Researcher: The target is a bacterial HTH MerR-type domain-containing protein, possibly just one domain of it: MTQVIPEKLYYRIGEVESITDIPAYVLRYWESEFKLLHPKKNPAGQRLYRKRDVELVLRIKTLLYQERLTLEGAKKRLLAESRGTAQMDLGLKGAALEETLRRLRTRLRALRERLAHDRK

The starting binder is a nanobody, numbered sequentially along its chain: QVKLEESGGGLVQAGRSLRLSCAASEHLSNIPLMGWFRQAPGKERESVAVINNLGNFISYADSVKGRFTISRDNAKKTLYLQMNSLKPEDTAVYYCAAAKRPDGPMDSWGQGTQVTVSS

In silico complex, binder last:
Amino acid sequence: MTQVIPEKLYYRIGEVESITDIPAYVLRYWESEFKLLHPKKNPAGQRLYRKRDVELVLRIKTLLYQERLTLEGAKKRLLAESRGTAQMDLGLKGAALEETLRRLRTRLRALRERLAHDRK
Amino acid sequence: QVKLEESGGGLVQAGRSLRLSCAASEHLSNIPLMGWFRQAPGKERESVAVINNLGNFISYADSVKGRFTISRDNAKKTLYLQMNSLKPEDTAVYYCAAAKRPDGPMDSWGQGTQVTVSS
């Protein structure tokens, strides 16, 4: 059991299972349920997880197991986090941008019922 | 805790078919994920086929794809595994399993039924 993601360009589903402690059959099921989780497949049909895919699996694990969200709740949370990150990345640049984002995240967590998140 | 009872195992000649059944103690629509697993002597238990409650997600092990078919009959509270073109390598104890939580590993298991494929 490991929470550390080894530095590699791509991970096979068996490696993701080892890293996350989520069985491969559950990982395939989560791909069918979570639209944001869609690793590419090589020509042989084998799944190639990127680091961001493994991080997403770990995030799903946290939402479902630690925060005890329903499947639908986790889907909504992840979508909101994805939209928040992408919007902030598109609208701001540079070091001033990073300072602004830090401050906004602090205030948004204090004020919003719907927590939303990060990027590209 | 879903109670699960397998049936339909036995001795069968290679190339022939068997159909395994798994009776569940509750309606299958209340069980987000069900599947068949198998354990051969000296090997770890492995996933064979998995199906969700709607039947619109199905996953098979590569070694059985095209030969095995998982299905469910909600009215009869029964999960099936149709095993065609059986090979000696399919010899194992087959287990029915269910997960009441849609997010997690199987948390209910049957006692298993032996399938033996002779050459």

Where do they meet?

Modeller: The site includes a largely helical stretch of the target from Pro23 to Glu33, with Tyr25, Arg28, Tyr29 and Trp30, and a patch around Leu64, Tyr65, Thr70 and Leu71. The nanobody surrounds Tyr25 with Leu33, Phe37, Ser47, Val50 and Met106, while its CDR3 loop reaches the second patch. Every structure here, like every gain, loss or tie, is a computational estimate.

Researcher: Would the nanobody bind better or worse after Asn56→Ser in CDR2?

Modeller: Neither, it is predicted to be similar. Neither side chain makes steady contact with the target, which probably explains the tie, although binder Leu33 slips off target Tyr25. Asn56 stays.

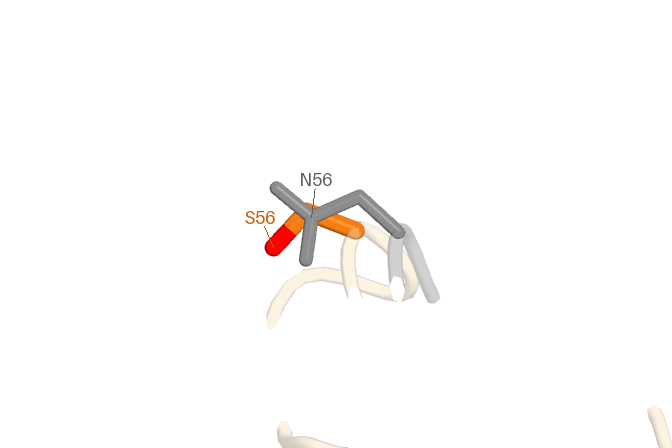
Asn56→Ser, with no target residue close enough to draw; close-ups show old side chains in gray, new ones in orange and target residues in blue. The close-ups each come from a single predicted structure, whose polar contacts are dashed; the description keeps to bonds found in a majority of the models.

Researcher: The Asp103→Pro mutant, in CDR3, and the starting design bind about equally. True or false?

Modeller: False; the mutant is predicted to bind better. Position 103 keeps its backbone hydrogen bond to target Trp30 and its contact with Leu64, trading Tyr65 for Leu71, while binder Pro102 and Pro105 take up Tyr65. An uncharged ring plausibly suits this greasy patch better than a carboxylate. This becomes the best design so far.

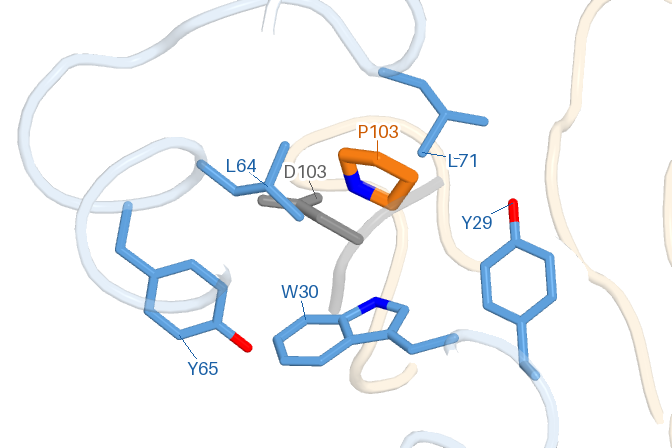
Asp103→Pro with target Tyr29, Trp30, Leu64, Tyr65 and Leu71.

Researcher: Does Leu33→Met in CDR1 retain, exceed or fall short of that binding?

Modeller: It falls far short in the prediction. Leucine touches both Tyr25 and Tyr29 of the target, whereas methionine reaches only Tyr29, and CDR3 loses contacts with Val26, Leu64 and Tyr65. The branched side chain seems the better fit between the rings, so it stays.

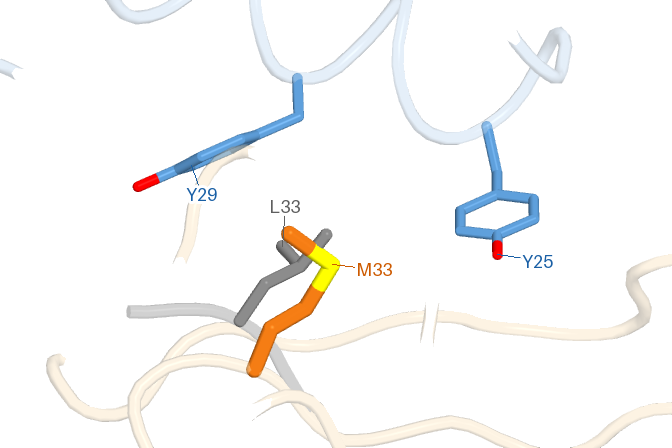
Leu33→Met with target Tyr25 and Tyr29.

Researcher: Does Asn52→Trp in CDR2 make the association less stable?

Modeller: Yes, it is predicted to be much less stable. Asparagine rests against target Tyr29, and the bulky indole may simply not fit there. The mutant has no reliable placement on the target, so that remains a guess. Asn52 is kept.

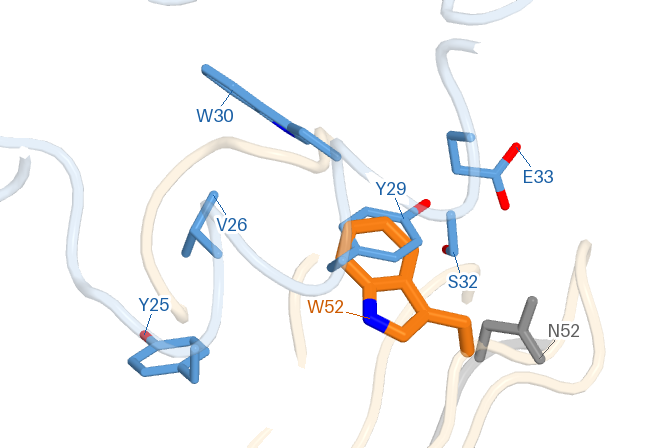
Asn52→Trp laid onto the earlier design's pose, with target Tyr25, Val26, Tyr29, Trp30, Ser32 and Glu33.

Researcher: Does Phe57→Leu, also in CDR2, disrupt the association?

Modeller: Yes, severely, by the prediction. Phenylalanine lies across target Arg28, Tyr29 and Ser32, and leucine leaves the binding position uncertain. A flat aromatic face presumably covers this part of the helix better, so Phe57 stays.

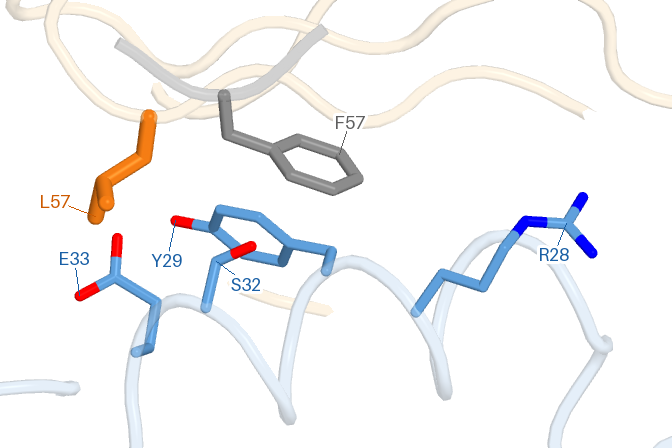
Phe57→Leu with target Arg28, Tyr29, Ser32 and Glu33.

Researcher: If we swap in Met106→Phe in CDR3, does the nanobody hold on any differently?

Modeller: Yes, its predicted hold is far weaker. Phenylalanine still touches target Tyr25, but the backbone hydrogen bond to it goes, as do contacts from binder Leu33 and Pro102. Pro103 gains some, apparently too little to compensate. Flexible methionine may settle beside Tyr25 where a rigid ring cannot, and it is kept.

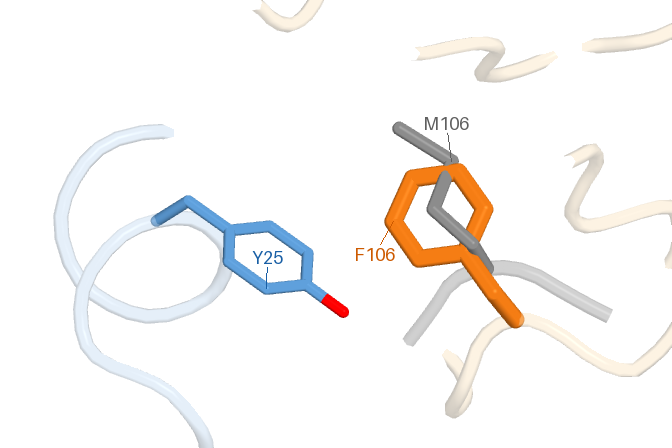
Met106→Phe with target Tyr25.

Researcher: Would binding be better or worse with Pro103→Ala and Met106→Pro together?

Modeller: Worse, according to the prediction. Ala103 only grazes target Val26 and Trp30, giving up the Trp30 hydrogen bond and both leucines. Pro106 loses the hydrogen bond to Tyr25 and hardly reaches the ring. Either mutation could be responsible, and neither is kept.

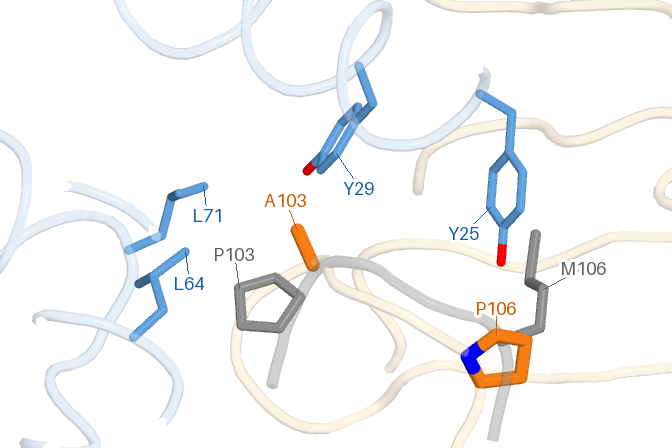
Pro103→Ala and Met106→Pro with target Tyr25, Tyr29, Leu64 and Leu71.

Researcher: A mutant with Phe57→Leu and, in CDR3, Gly104→His binds about as well as the best design so far. True or false?

Modeller: False; it is expected to bind far worse. Leu57 touches target Tyr29 and Ser32 but misses Arg28. His104 reaches Tyr65, while binder Pro102 loses that residue and Leu64. Leu57 is already very costly alone, so histidine's share is unclear. Both are dropped.

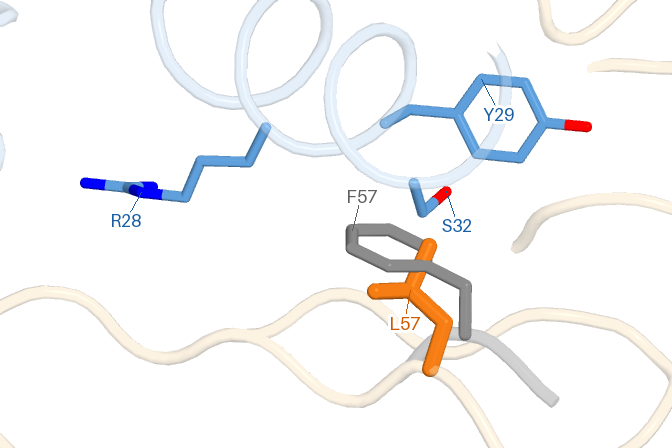
Phe57→Leu in the double mutant, with target Arg28, Tyr29 and Ser32.

Researcher: Does Pro105→Glu in CDR3 retain, exceed or fall short of the best design so far?

Modeller: It exceeds it in predicted binding. Proline sits against target Val26 and Tyr65. Glutamate keeps Val26, adds Pro23 and hydrogen-bonds to Tyr65, though binder Pro102 and Pro103 give up some contacts. Its carbon stem can cover nonpolar surface while its tip accepts a bond from the tyrosine hydroxyl, a likely reason for the gain. Glu105 joins Pro103 in the best design so far.

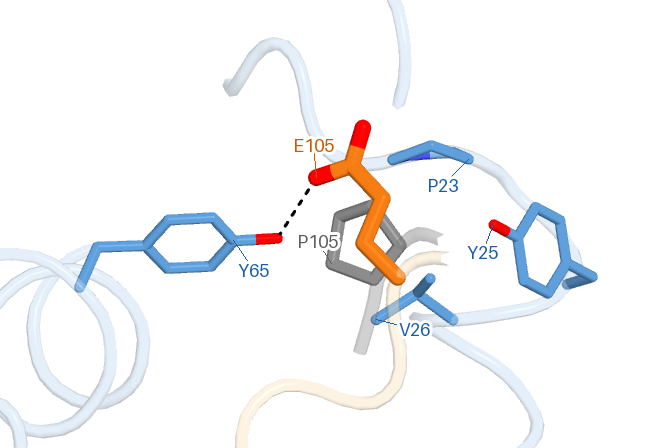
Pro105→Glu with target Pro23, Tyr25, Val26 and Tyr65.

Researcher: Do Pro32→Thr and Leu33→Tyr in CDR1 make the association less stable?

Modeller: Yes, predicted stability drops. Binder position 32 only brushes target Tyr29 either way. Tyr33 keeps both target tyrosines and adds a hydrogen bond to the Tyr25 backbone. However, binder Val50 loses Tyr25, Glu105 loses Val26, and Arg101 nears the like-charged target Arg68. The larger ring may displace its neighbours, though threonine could contribute. Neither is kept.

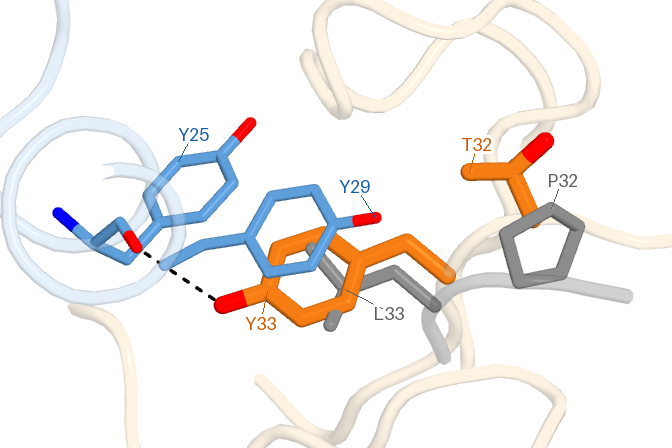
Pro32→Thr and Leu33→Tyr with target Tyr25 and Tyr29.

Researcher: Do Pro102→Ser and Pro103→Asp disrupt the association?

Modeller: Yes, they are predicted to weaken it. Ser102 keeps target Leu71 but loses Thr70, while Asp103 makes the same contacts as proline. Again binder Glu105 leaves Val26 and Arg101 approaches target Arg68. Removing both prolines may loosen the loop, but their effects can't be separated here. Both prolines stay.

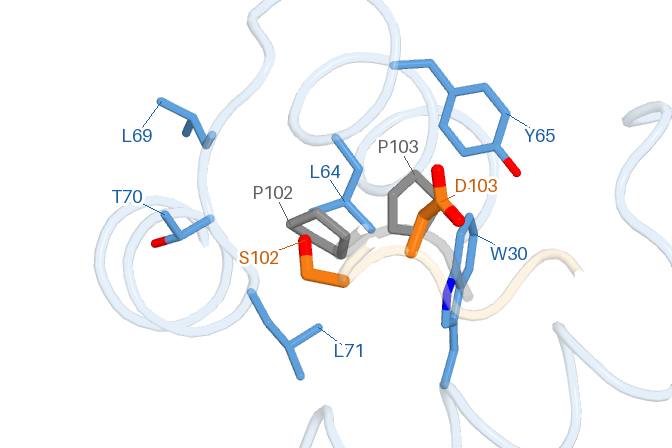
Pro102→Ser and Pro103→Asp with target Trp30, Leu64, Tyr65, Leu69, Thr70 and Leu71.

Researcher: With Ser59→Asp in CDR2 and Pro103→Thr, does the nanobody hold on any differently?

Modeller: Yes, it is predicted to hold on better. Serine's hydrogen bond to target Arg28 becomes a salt bridge, with aspartate nestled against the arginine. Threonine preserves proline's contacts with target Trp30, Leu64 and Tyr65. The charge pair is the more visible explanation, but neither mutation appears alone. Both enter the best design so far, alongside Glu105.

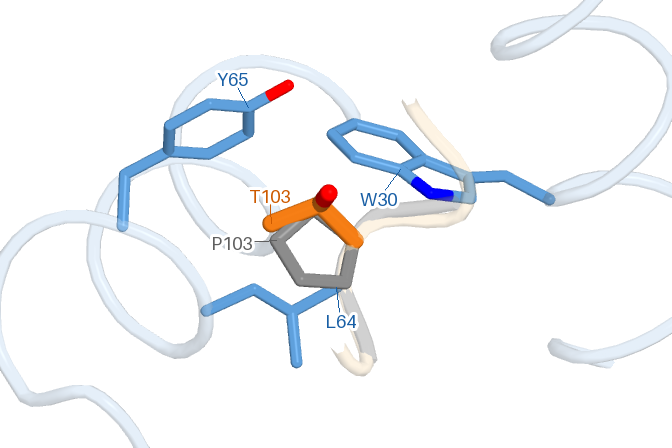
Pro103→Thr in the double mutant, with target Trp30, Leu64 and Tyr65.

Researcher: Would it bind better or worse after Gly104→Leu?

Modeller: Far worse, the prediction says. Glycine just skims target Tyr25, Val26 and Tyr29. Leucine presses against Tyr29, but neighbouring binder Thr103 loses its backbone hydrogen bond to Trp30. The loop may need glycine's small size or backbone freedom to sit properly, so it stays.

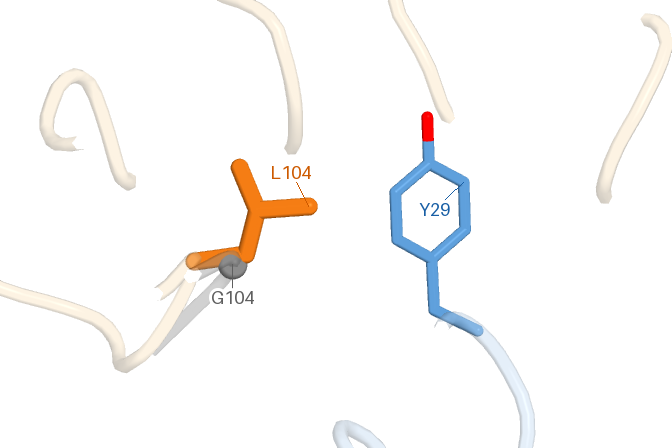
Gly104→Leu with target Tyr29.

Researcher: A mutant with Phe57→Met and Glu105→Gly binds about as well as the best design so far. True or false?

Modeller: False; its predicted binding is far worse. Methionine touches the same target residues as phenylalanine, though without an aromatic face. Glycine gives up Pro23 and the Tyr65 hydrogen bond, and binder Ser47 comes away from Tyr25. Both mutations may hurt, and neither is carried forward.

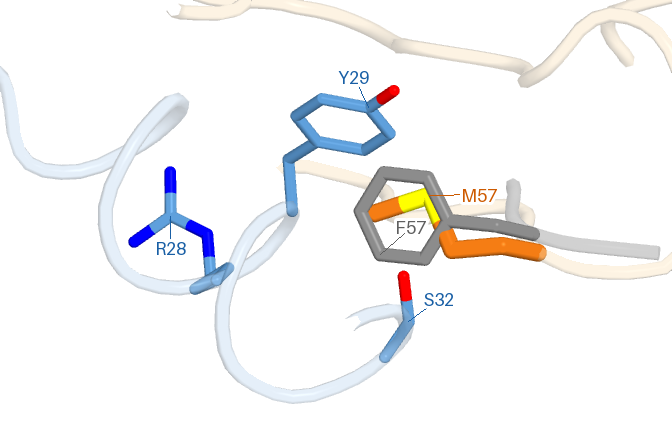
Phe57→Met in the double mutant, with target Arg28, Tyr29 and Ser32.

Researcher: Does Pro32→Met with Gly104→Tyr retain, exceed or fall short of the best design so far?

Modeller: It is computed to fall far short. Met32 has no steady contact. Tyr104 reaches target Tyr29 and Leu71, while binder Pro102 loses Thr70. That fits the idea that position 104 needs glycine, although methionine's part is unknown. Both are discarded.

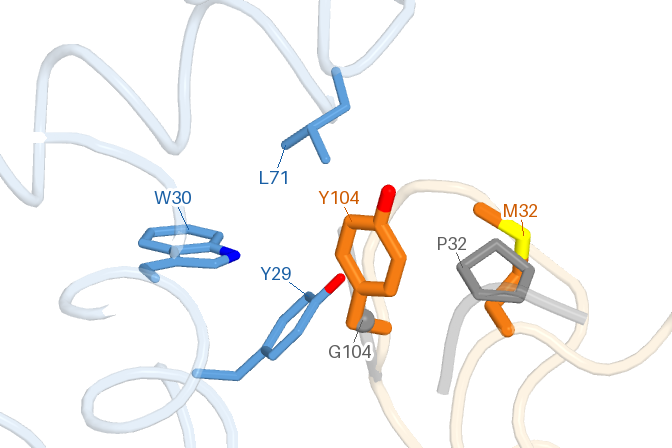
Pro32→Met and Gly104→Tyr with target Tyr29, Trp30 and Leu71.

Researcher: Does reverting with Glu105→Pro make the association less stable?

Modeller: Yes, the modelled association is less stable. Proline makes only glancing contacts and cannot replace the side-chain hydrogen bond to target Tyr65. Binder Pro102 and Gly104 gain backbone hydrogen bonds, but contacts with target Tyr25 and Thr70 are lost. Glutamate is thus favored over proline in both backgrounds, and stays.

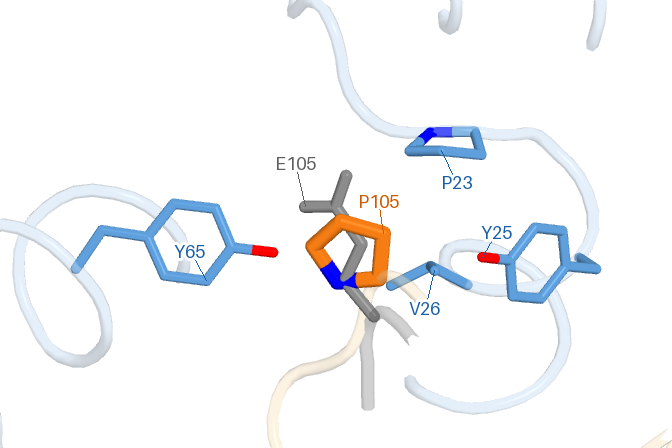
Glu105→Pro with target Pro23, Tyr25, Val26 and Tyr65.

Researcher: Do Leu33→Ser and Thr103→Leu disrupt the association?

Modeller: Yes, the predicted disruption is large. Serine loses both target Tyr25 and Tyr29, whereas Leu103 keeps threonine's contacts. Binder Pro102 also trades Thr70 for a hydrogen bond to Tyr29. The gap left at position 33 is the likelier cause, though it isn't isolated. Neither is kept.

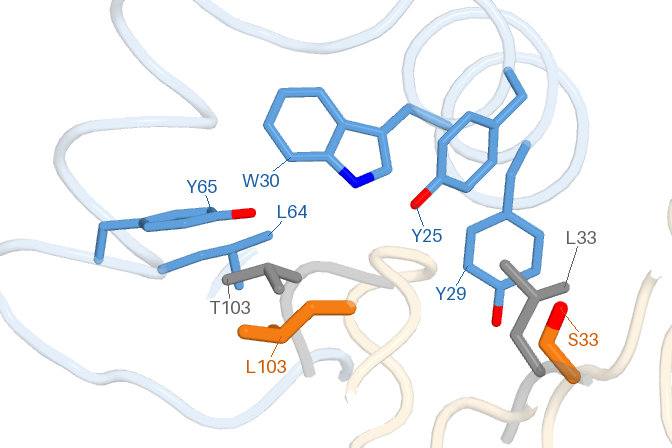
Leu33→Ser and Thr103→Leu with target Tyr25, Tyr29, Trp30, Leu64 and Tyr65.

Researcher: With Val50→Tyr in CDR2 and Gly104→Asp, does the nanobody hold on any differently?

Modeller: Yes, it loses much of its predicted hold. Tyr50 still touches target Tyr25, Asp104 meets Pro23 and hydrogen-bonds to Tyr65, and binder Asn52 and Arg101 gain hydrogen bonds too. Yet framework residues Phe37 and Ser47 lose Tyr25, and Pro102 loses Thr70. Either mutation may shift the nanobody so that the new bonds come at the expense of fit. Both are dropped.

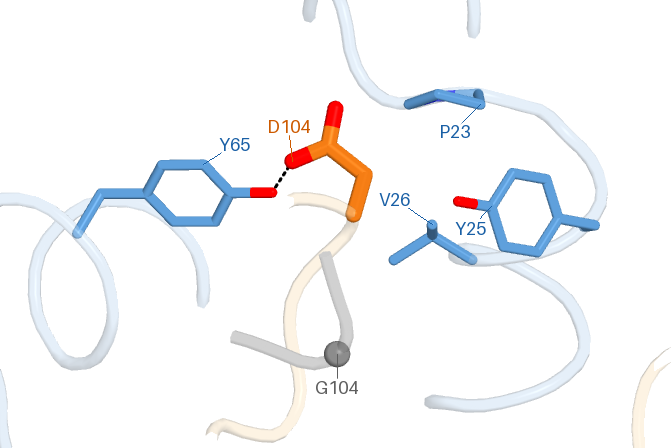
Gly104→Asp in the double mutant, with the old binder laid onto the new pose and target Pro23, Tyr25, Val26 and Tyr65.

Researcher: Which design is best overall?

Modeller: The one carrying Ser59→Asp, Asp103→Thr and Pro105→Glu, predicted to bind far better than the start, with a confidently modelled interface: QVKLEESGGGLVQAGRSLRLSCAASEHLSNIPLMGWFRQAPGKERESVAVINNLGNFIDYADSVKGRFTISRDNAKKTLYLQMNSLKPEDTAVYYCAAAKRPTGEMDSWGQGTQVTVSS

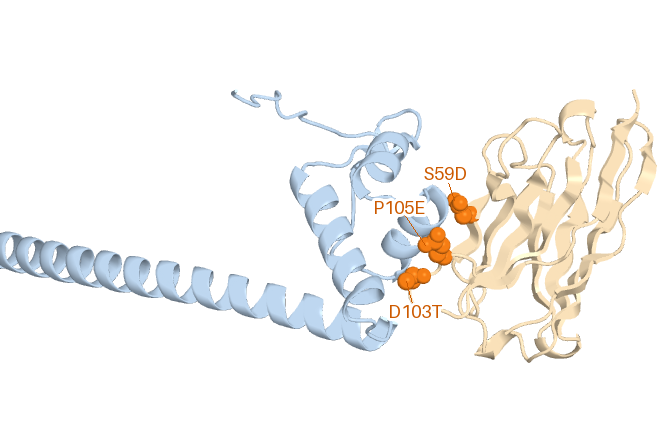
The final complex, with the target pale blue, the binder pale orange and side chains that differ from the start as orange spheres.

Researcher: What does this target want from a binder?

Modeller: The predictions favor a snug, mostly nonpolar cradle for target Tyr25, made of binder Leu33, Phe37, Ser47, Val50 and Met106, with Leu33 also reaching Tyr29. They favor aromatic Phe57 across target Arg28, Tyr29 and Ser32, and probably an acid at position 59 to pair with Arg28.

In CDR3, they favor Pro102 by target Thr70, glycine at 104, and glutamate at 105 to bond with Tyr65. Position 103 does well with threonine or proline, its backbone bonded to target Trp30 and its side chain against Leu64.

They argue against added bulk at binder positions 52, 104 and 106, and against replacing Leu33 or Phe57. Extra hydrogen bonds appear to be a poor trade when they loosen the fit around target Tyr25.